# Designing an antibody Fv against a helix-turn-helix protein

The target is a DNA-binding helix-turn-helix protein from Levilactobacillus.

Target sequence: MIELDLRLIKSRRIELKLTQQDMADYLDMGSKANYSRYESGKYAFDANTIPMLHKVLGIPITKLFTQKVTDSETIASTEEVS

Starting Fv, numbered sequentially along each chain: VH: QVQLQESGPGLVKPSETLSLTCTVSGGLENWWLKAWGWIRQPPGKGLEWIGSISGEGITNYNPSLKSRVTISVDTSKNQFSLKMNSMTAADTAVYYCARLKPSKAALLGLFFASALDYWGQGTLVTVSS VL: QSALTQPPSVSGAPGQRVAISCTGSSANIGGGSKVHWYQQLPRTAPKLLIYGNSKRPSGVPDRFSGSQSGTSASLVITGLQPEDEADYFCQSGDSSLNAAVFGTGTKVTVL

Modelled complex:
Amino acid sequence: MIELDLRLIKSRRIELKLTQQDMADYLDMGSKANYSRYESGKYAFDANTIPMLHKVLGIPITKLFTQKVTDSETIASTEEVS
Amino acid sequence: QVQLQESGPGLVKPSETLSLTCTVSGGLENWWLKAWGWIRQPPGKGLEWIGSISGEGITNYNPSLKSRVTISVDTSKNQFSLKMNSMTAADTAVYYCARLKPSKAALLGLFFASALDYWGQGTLVTVSS
Amino acid sequence: QSALTQPPSVSGAPGQRVAISCTGSSANIGGGSKVHWYQQLPRTAPKLLIYGNSKRPSGVPDRFSGSQSGTSASLVITGLQPEDEADYFCQSGDSSLNAAVFGTGTKVTVL
Repeated sequence: MIELDLRLIKSRRIELKLTQQDMADYLDMGSKANYSRYESGKYAFDANTIPMLHKVLGIPITKLFTQKVTDSETIASTEEVS
Repeated sequence: QVQLQESGPGLVKPSETLSLTCTVSGGLENWWLKAWGWIRQPPGKGLEWIGSISGEGITNYNPSLKSRVTISVDTSKNQFSLKMNSMTAADTAVYYCARLKPSKAALLGLFFASALDYWGQGTLVTVSS
Repeated sequence: QSALTQPPSVSGAPGQRVAISCTGSSANIGGGSKVHWYQQLPRTAPKLLIYGNSKRPSGVPDRFSGSQSGTSASLVITGLQPEDEADYFCQSGDSSLNAAVFGTGTKVTVL
């Protein structure tokens, strides 16, 4: 399953000393309360926000997402020994 | 806290070049995300935007001044500068440097639409023989 | 360069409400460019008062409010206080000029 790495997004924001209001301003989300819902995972960032997350946080787009091998993918990999 | 301070000559002769520097202190993390502007105000009159520059060096200039204005940034000194050629008496004004407020527009290089959230104290420049 | 039009002055007694208009065109306010407002106390630098049409920076009292409709914006000061006596400027981006444009300025007098 590929999904946004919210822990990386949060940790990078803190490292850069950006407030949640700063993020709301950069992402045109109005308030820090609204941004907070996205960073906590209550709401999903939409695809149009991804380029802006890359630009604000300096995280390469390829690193914004986690790639997790599901149990079925792991099992299929192992069983494909042929 | 972010602080901006203008420096440069207070008196310029007609036809000469004005050179001002703004020194920035505080809030310097992520300089490449920051953007800066120059604004002037003739005594007793309104505000006029001169131009803006990002930490990456992208500029916007007021079209009425563009032919004689150059704005530059020196990140190693935490400074940005204004040069304005061919000064006349009409250019006598208080000159302010300012920071562009973080916004989506500023991030995309549309500096002319951005608010200015921190201002220097201003420096009076008089053009006189 | 076109400027945004503001009344030259408005006045009110302490405690009253005053409103300052900022009139632009389809190239700036009417085209969706956000409006920002600055307060300039005598002999001081401008200070950001309202941004993004209606948002207040930290430290700005809630008696200051902004709005935008059509090609115009408005700054409202309720509960007018003597320290509100200042010049007020609006600002917007102008897409036809690729330039920031300021309003002509309004002097608020507290009677």

Every structure and every verdict on binding here comes from prediction, not measurement.

## Heavy-chain Tyr103 and Val107

With tyrosine in place of heavy-chain Ser103 and valine in place of Leu107, both in CDR-H3, predicted binding is weaker than for the starting design. Ser103 only grazes target Asp25 and Tyr26, whereas Leu107 lies against target Tyr26, Met52 and Lys55. Valine may be too short, or tyrosine too bulky, but the variant has no reliable pose to inspect. The starting design remains the incumbent.

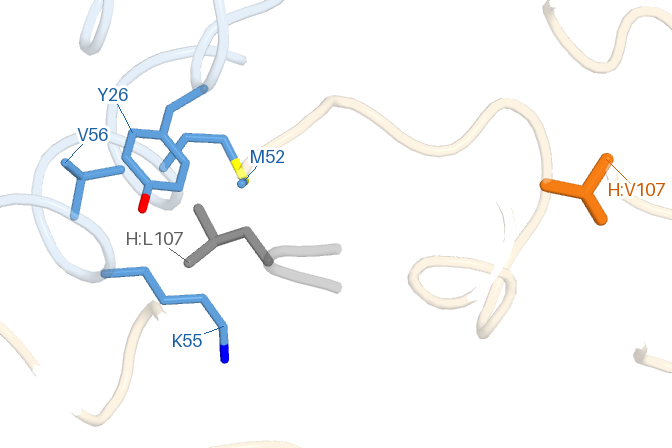
Valine (orange) in place of heavy-chain Leu107 (gray), laid onto the earlier pose, with target Tyr26, Met52, Lys55 and Val56 (blue). Each close-up shows one of several predicted models, with close polar atoms joined by dashes; the text goes by what most predictions agree on, which may be fewer bonds.

## Light-chain Lys51

Lysine in place of light-chain Tyr51 is disfavored by the calculation. This framework tyrosine makes only glancing contact with target Gln21 and Asp25. A lysine might be expected to pair with the aspartate, yet the variant cannot be placed with confidence. The ring, which stays, may help support the neighboring loops.

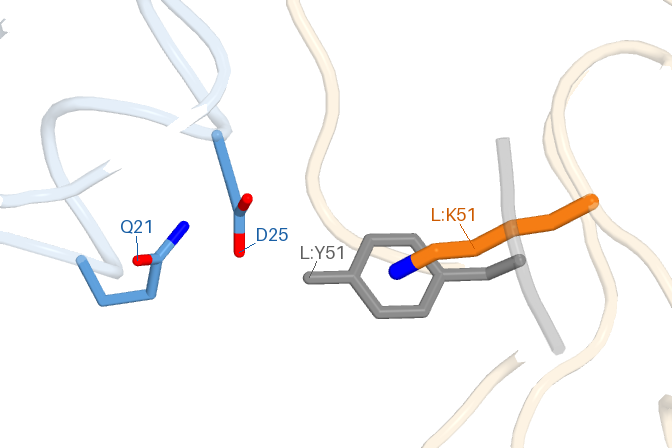
Lysine in place of light-chain Tyr51, with target Gln21 and Asp25.

## Heavy-chain Arg32 and Arg34

Arginines in place of heavy-chain Trp32 and Lys34, in CDR-H1, are predicted to strengthen binding, and both carry forward. Arg34 forms a salt bridge with target Asp22, where lysine had no lasting contact. Arg32 gives up the tryptophan's packing against target Lys55 and sits near target Arg12, a like charge. Elsewhere, light-chain Lys55 pairs with target Asp28, while heavy-chain Lys104 lets go of target Asp25 and Asp28. The new salt bridges are a plausible explanation, though this variant cannot separate the two changes.

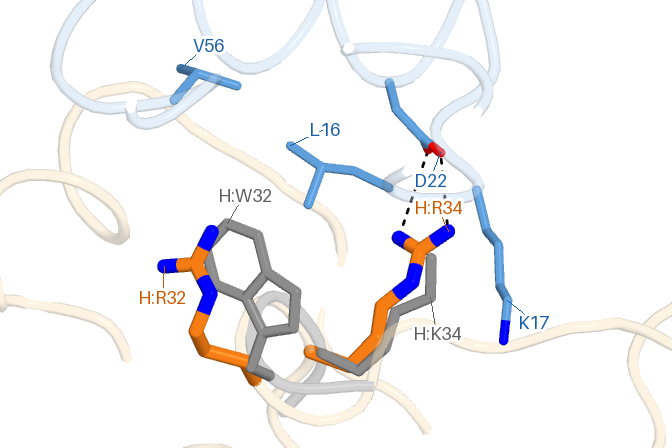
Arginines in place of heavy-chain Trp32 and Lys34, the old binder laid onto the new pose, with target Leu16, Lys17, Asp22 and Val56.

## Heavy-chain Arg104 and Gly115

With arginine in place of heavy-chain Lys104 and glycine in place of Ala115, computed binding goes up, making this the incumbent. Lys104 had been resting on target Met52; Arg104 lies against target Asp28 and restores a backbone-to-backbone hydrogen bond with target Asp25. Position 115 has no steady contact either way. Light-chain Lys34 also gains a salbridge to Asp28, and light-chain Tyr51 hydrogen-bonds to target Gln21 and leans on Asp25, suggesting that the Fv sits better on this acidic stretch.

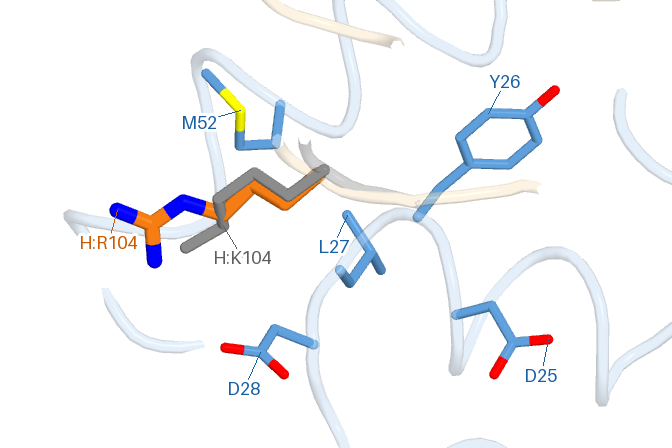
Arginine in place of heavy-chain Lys104, with target Asp25, Asp28 and Met52.

## Heavy-chain Phe33 and Tyr107

A variant with phenylalanine in place of heavy-chain Leu33 and tyrosine in place of Leu107 scores far below the incumbent. Leu33 nestles against target Leu18 and Val56, its backbone hydrogen-bonded to target Tyr26, while Leu107 covers target Tyr26, Met52, Lys55 and Val56. No trustworthy pose emerges with the rings, perhaps because one or both are too large for this mostly hydrophobic surface. The leucines stay.

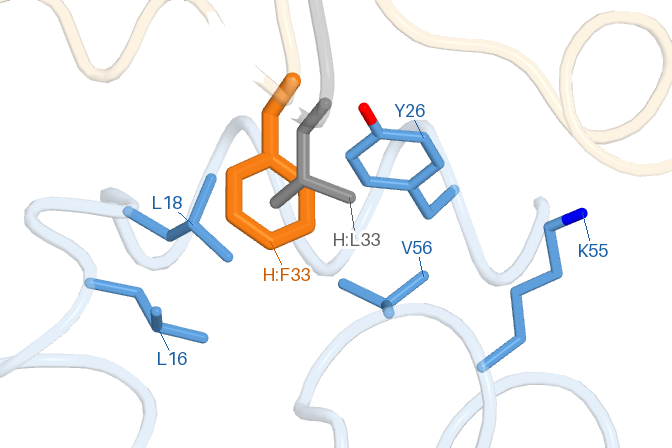
Phenylalanine in place of heavy-chain Leu33, with target Leu18, Tyr26 and Val56.

## Heavy-chain Asn110

Asparagine in place of heavy-chain Leu110 is favored by the calculation and is kept. Neither residue touches the target consistently, so contacts do not explain the gain. An effect on the shape of CDR-H3 is one possibility.

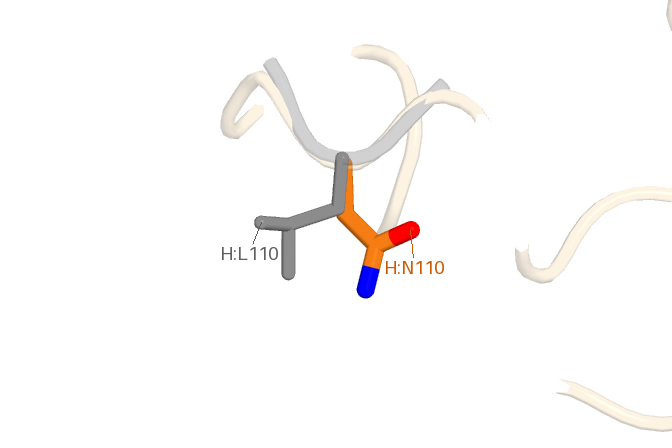
Asparagine in place of heavy-chain Leu110, with no target residue close enough to draw.

## Heavy-chain Lys104 and light-chain Asn33

Lysine in place of heavy-chain Arg104, with asparagine in place of light-chain Ser33, leaves predicted binding about the same, and the incumbent stands. Lysine, also long and positive, preserves the backbone bond to target Asp25 and the packing against target Asp28. The CDR-L1 position engages the target in neither form.

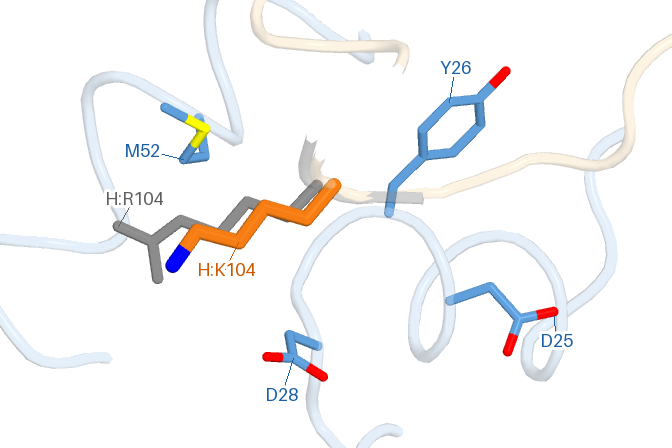
Lysine in place of heavy-chain Arg104, with target Asp25, Tyr26, Asp28 and Met52.

## Heavy-chain Phe116

Phenylalanine in place of heavy-chain Leu116 scores roughly level with the incumbent and is not adopted. This CDR-H3 position has no regular target partner before or after. Light-chain Lys34 loses its salbridge to target Asp28, and heavy-chain Arg32 comes near target Arg12 again, at no evident cost.

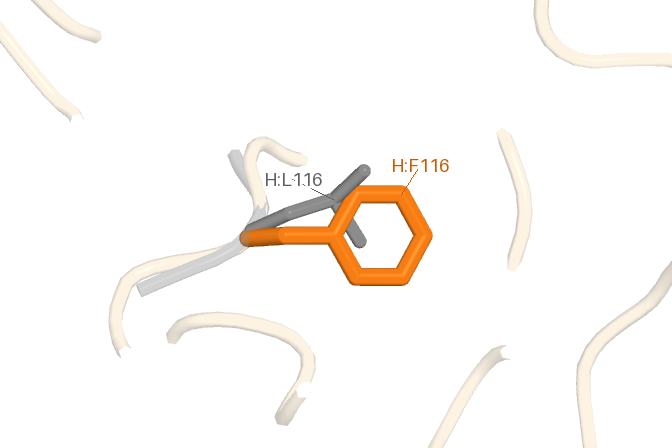
Phenylalanine in place of heavy-chain Leu116, with no target residue in drawing range.

## Heavy-chain Ser100 and Lys104

With serine in place of heavy-chain Leu100 and lysine in place of Arg104, predicted binding is stronger, and both are retained. Position 100 makes no persistent target contact with either side chain. Lys104 keeps the contacts with target Asp25 and Asp28 and adds target Met52, while heavy-chain Leu108 leaves target Lys55. The same lysine brought no gain in its earlier pairing, which hints at an indirect role for the serine without isolating it.

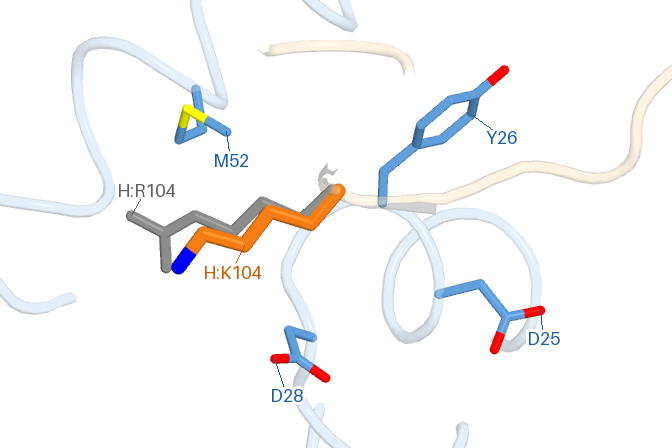
Lysine in place of heavy-chain Arg104, beside target Asp25, Tyr26, Asp28 and Met52.

## Heavy-chain Tyr103

Tyrosine in place of heavy-chain Ser103, this time alone, sends computed binding sharply down. The ring merely brushes target Asp25 and Tyr26, as serine does, and neighboring heavy-chain Lys104 loses its backbone bond to Asp25. The bulk probably disturbs the loop while offering nothing in return, so serine stays.

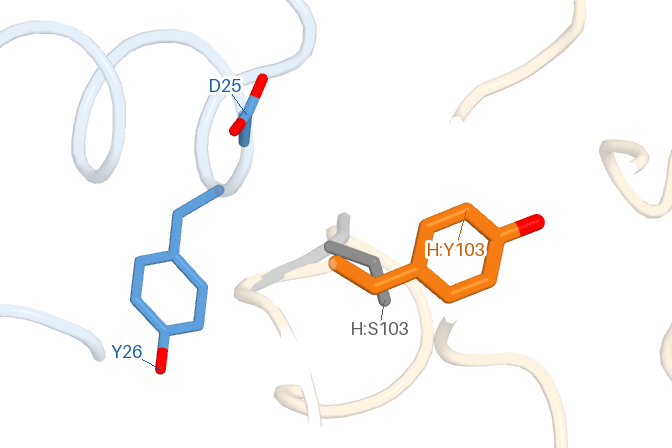
Tyrosine in place of heavy-chain Ser103, with target Asp25 and Tyr26.

## Heavy-chain Gln30

Glutamine in place of heavy-chain Asn30 scores above the incumbent and replaces it. Asparagine hydrogen-bonds to the backbone of target Leu16 and rests on target Leu18. Glutamine does the same and, presumably through its extra methylene, also reaches the backbone of target Lys17. Next door in CDR-H1, heavy-chain Glu29 regains a salt bridge with Lys17, although Arg32 approaches target Arg12.

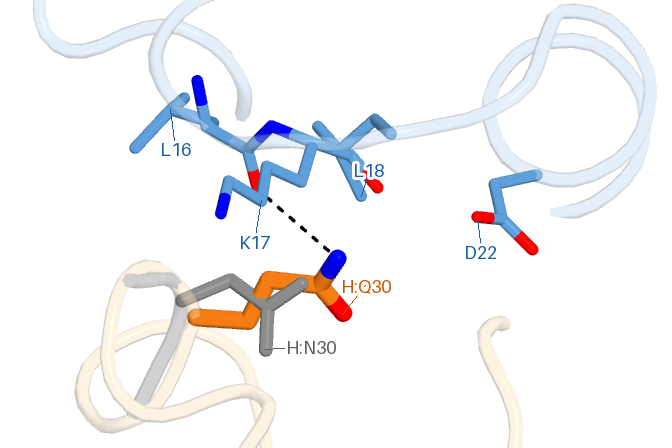
Glutamine in place of heavy-chain Asn30, with target Leu16, Lys17, Leu18 and Asp22.

## Heavy-chain Val32 and Tyr33

Valine in place of heavy-chain Arg32, together with tyrosine in place of Leu33, is predicted to weaken binding greatly, and neither is kept. In the incumbent, Arg32 hydrogen-bonds to the backbone of target Lys55 and Val56, and Leu33 fits against target Leu18 and Val56. Valine's side chain cannot make such bonds and tyrosine may crowd the site, but without a dependable pose this remains inference.

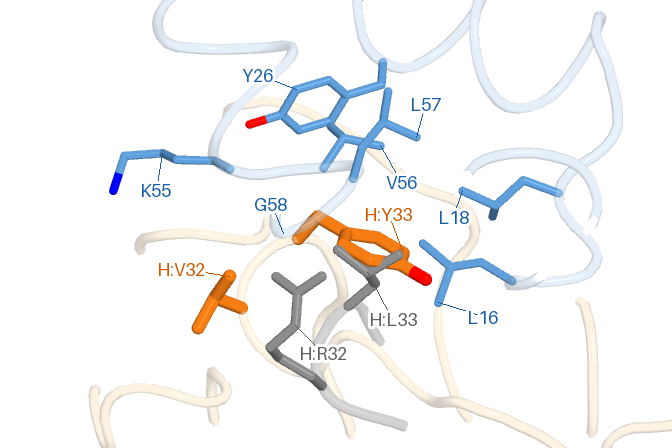
Valine and tyrosine in place of heavy-chain Arg32 and Leu33, with target Leu18, Tyr26, Lys55 and Val56.

## Heavy-chain Phe31

With phenylalanine in place of heavy-chain Trp31, computed binding hardly moves, and tryptophan remains. Neither ring holds onto the target. Elsewhere, heavy-chain Glu56 pairs with target Lys55 and heavy-chain Lys104 meets target Leu27, while CDR-H3 loses polar links to target Asp25 and Lys55. These shifts may roughly cancel.

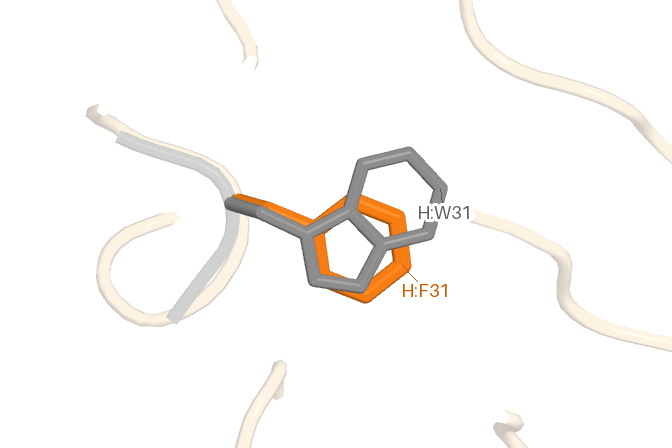
Phenylalanine in place of heavy-chain Trp31, with no target residue near enough to show.

## Heavy-chain Lys33

Lysine in place of heavy-chain Leu33 is strongly disfavored by the calculation and is dropped. Leucine's fit against target Leu18 and Val56 gives way to an uncertain pose, plausibly because burying a charge there is costly. The earlier variants with rings here suggest that size matters too, though each carried another change.

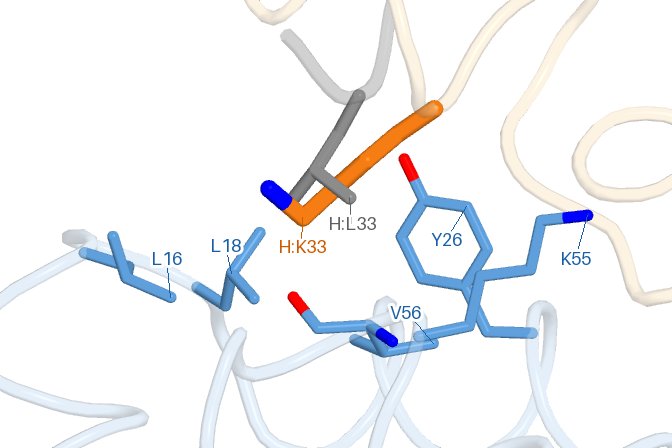
Lysine in place of heavy-chain Leu33, with target Leu18, Tyr26 and Val56.

## Heavy-chain Trp32

Tryptophan in place of heavy-chain Arg32 restores the starting residue, and predicted binding is much weaker. The ring only skims target Leu16, and arginine's bonds to the backbone of target Lys55 and Val56 disappear. CDR-H3 also loses polar links to target Asp25 and Lys55. Arginine stays: in this background, its hydrogen bonds appear to outweigh any repulsion from target Arg12.

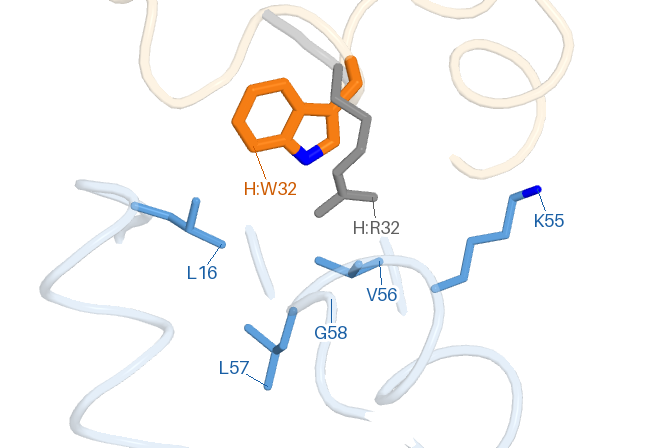
Tryptophan in place of heavy-chain Arg32, with target Leu16, Lys55 and Val56.

## Heavy-chain Tyr30

Tyrosine in place of heavy-chain Gln30 scores below the incumbent and is set aside. The ring lies against target Leu16, Leu18 and Tyr26 and hydrogen-bonds to the backbone of target Val56. However, glutamine's bonds to the target backbone are gone, and heavy-chain Glu29 loses its packing on Leu16 and its salt bridge with target Lys17. The added packing apparently fails to compensate.

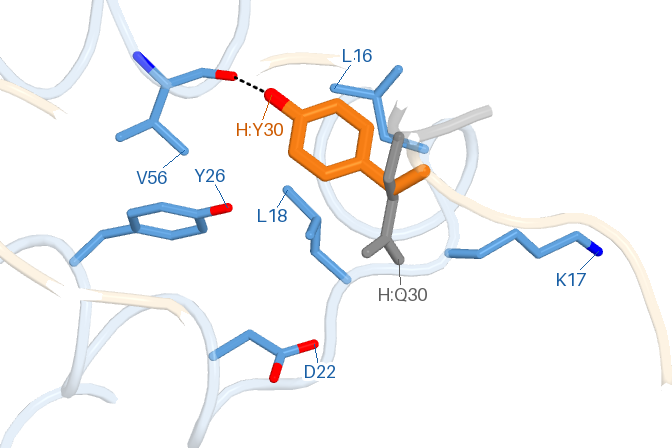
Tyrosine in place of heavy-chain Gln30, with target Leu16, Lys17, Leu18, Tyr26 and Val56.

## The final design and what the target wants

The best design is the variant that introduced Gln30, with a confidently modelled interface and far stronger predicted binding than the start. It differs by heavy-chain Gln30, Arg32, Arg34, Ser100, Asn110 and Gly115, position 104 having returned to lysine.

Final sequence: VH: QVQLQESGPGLVKPSETLSLTCTVSGGLEQWRLRAWGWIRQPPGKGLEWIGSISGEGITNYNPSLKSRVTISVDTSKNQFSLKMNSMTAADTAVYYCARSKPSKAALLGNFFASGLDYWGQGTLVTVSS VL: QSALTQPPSVSGAPGQRVAISCTGSSANIGGGSKVHWYQQLPRTAPKLLIYGNSKRPSGVPDRFSGSQSGTSASLVITGLQPEDEADYFCQSGDSSLNAAVFGTGTKVTVL

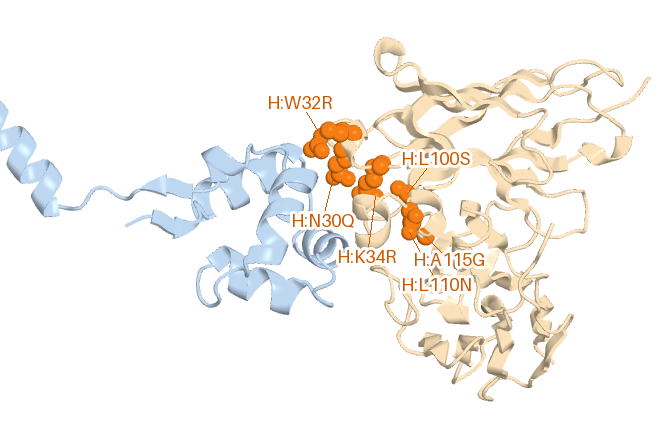
The whole final complex, target pale blue and binder pale orange, with side chains that differ from the start as orange spheres.

The predictions favor leucines at heavy-chain 33 and 107, covering target Leu18, Tyr26, Met52 and Val56, with heavy-chain Pro102 also against Tyr26. Beside this core they favor long hydrogen-bond donors that reach the target backbone: heavy-chain Gln30 to Leu16 and Lys17, and heavy-chain Arg32 to Lys55 and Val56.

Complementary charges surround these contacts. Heavy-chain Glu29 faces target Lys17, while heavy-chain Lys101 and light-chain Lys34 and Lys55 meet the acidic patch of target Asp25 and Asp28, joined by light-chain Tyr51. Either lysine or arginine seems to serve at heavy-chain 104, and asparagine is preferred to leucine at 110 despite making no steady contact.

The calculations argue against lysine at heavy-chain 33 or light-chain 51, and against the large rings tried at heavy-chain 30, 32 and 103. Less certainly, since those changes came in pairs, they also disfavor resizing either core leucine.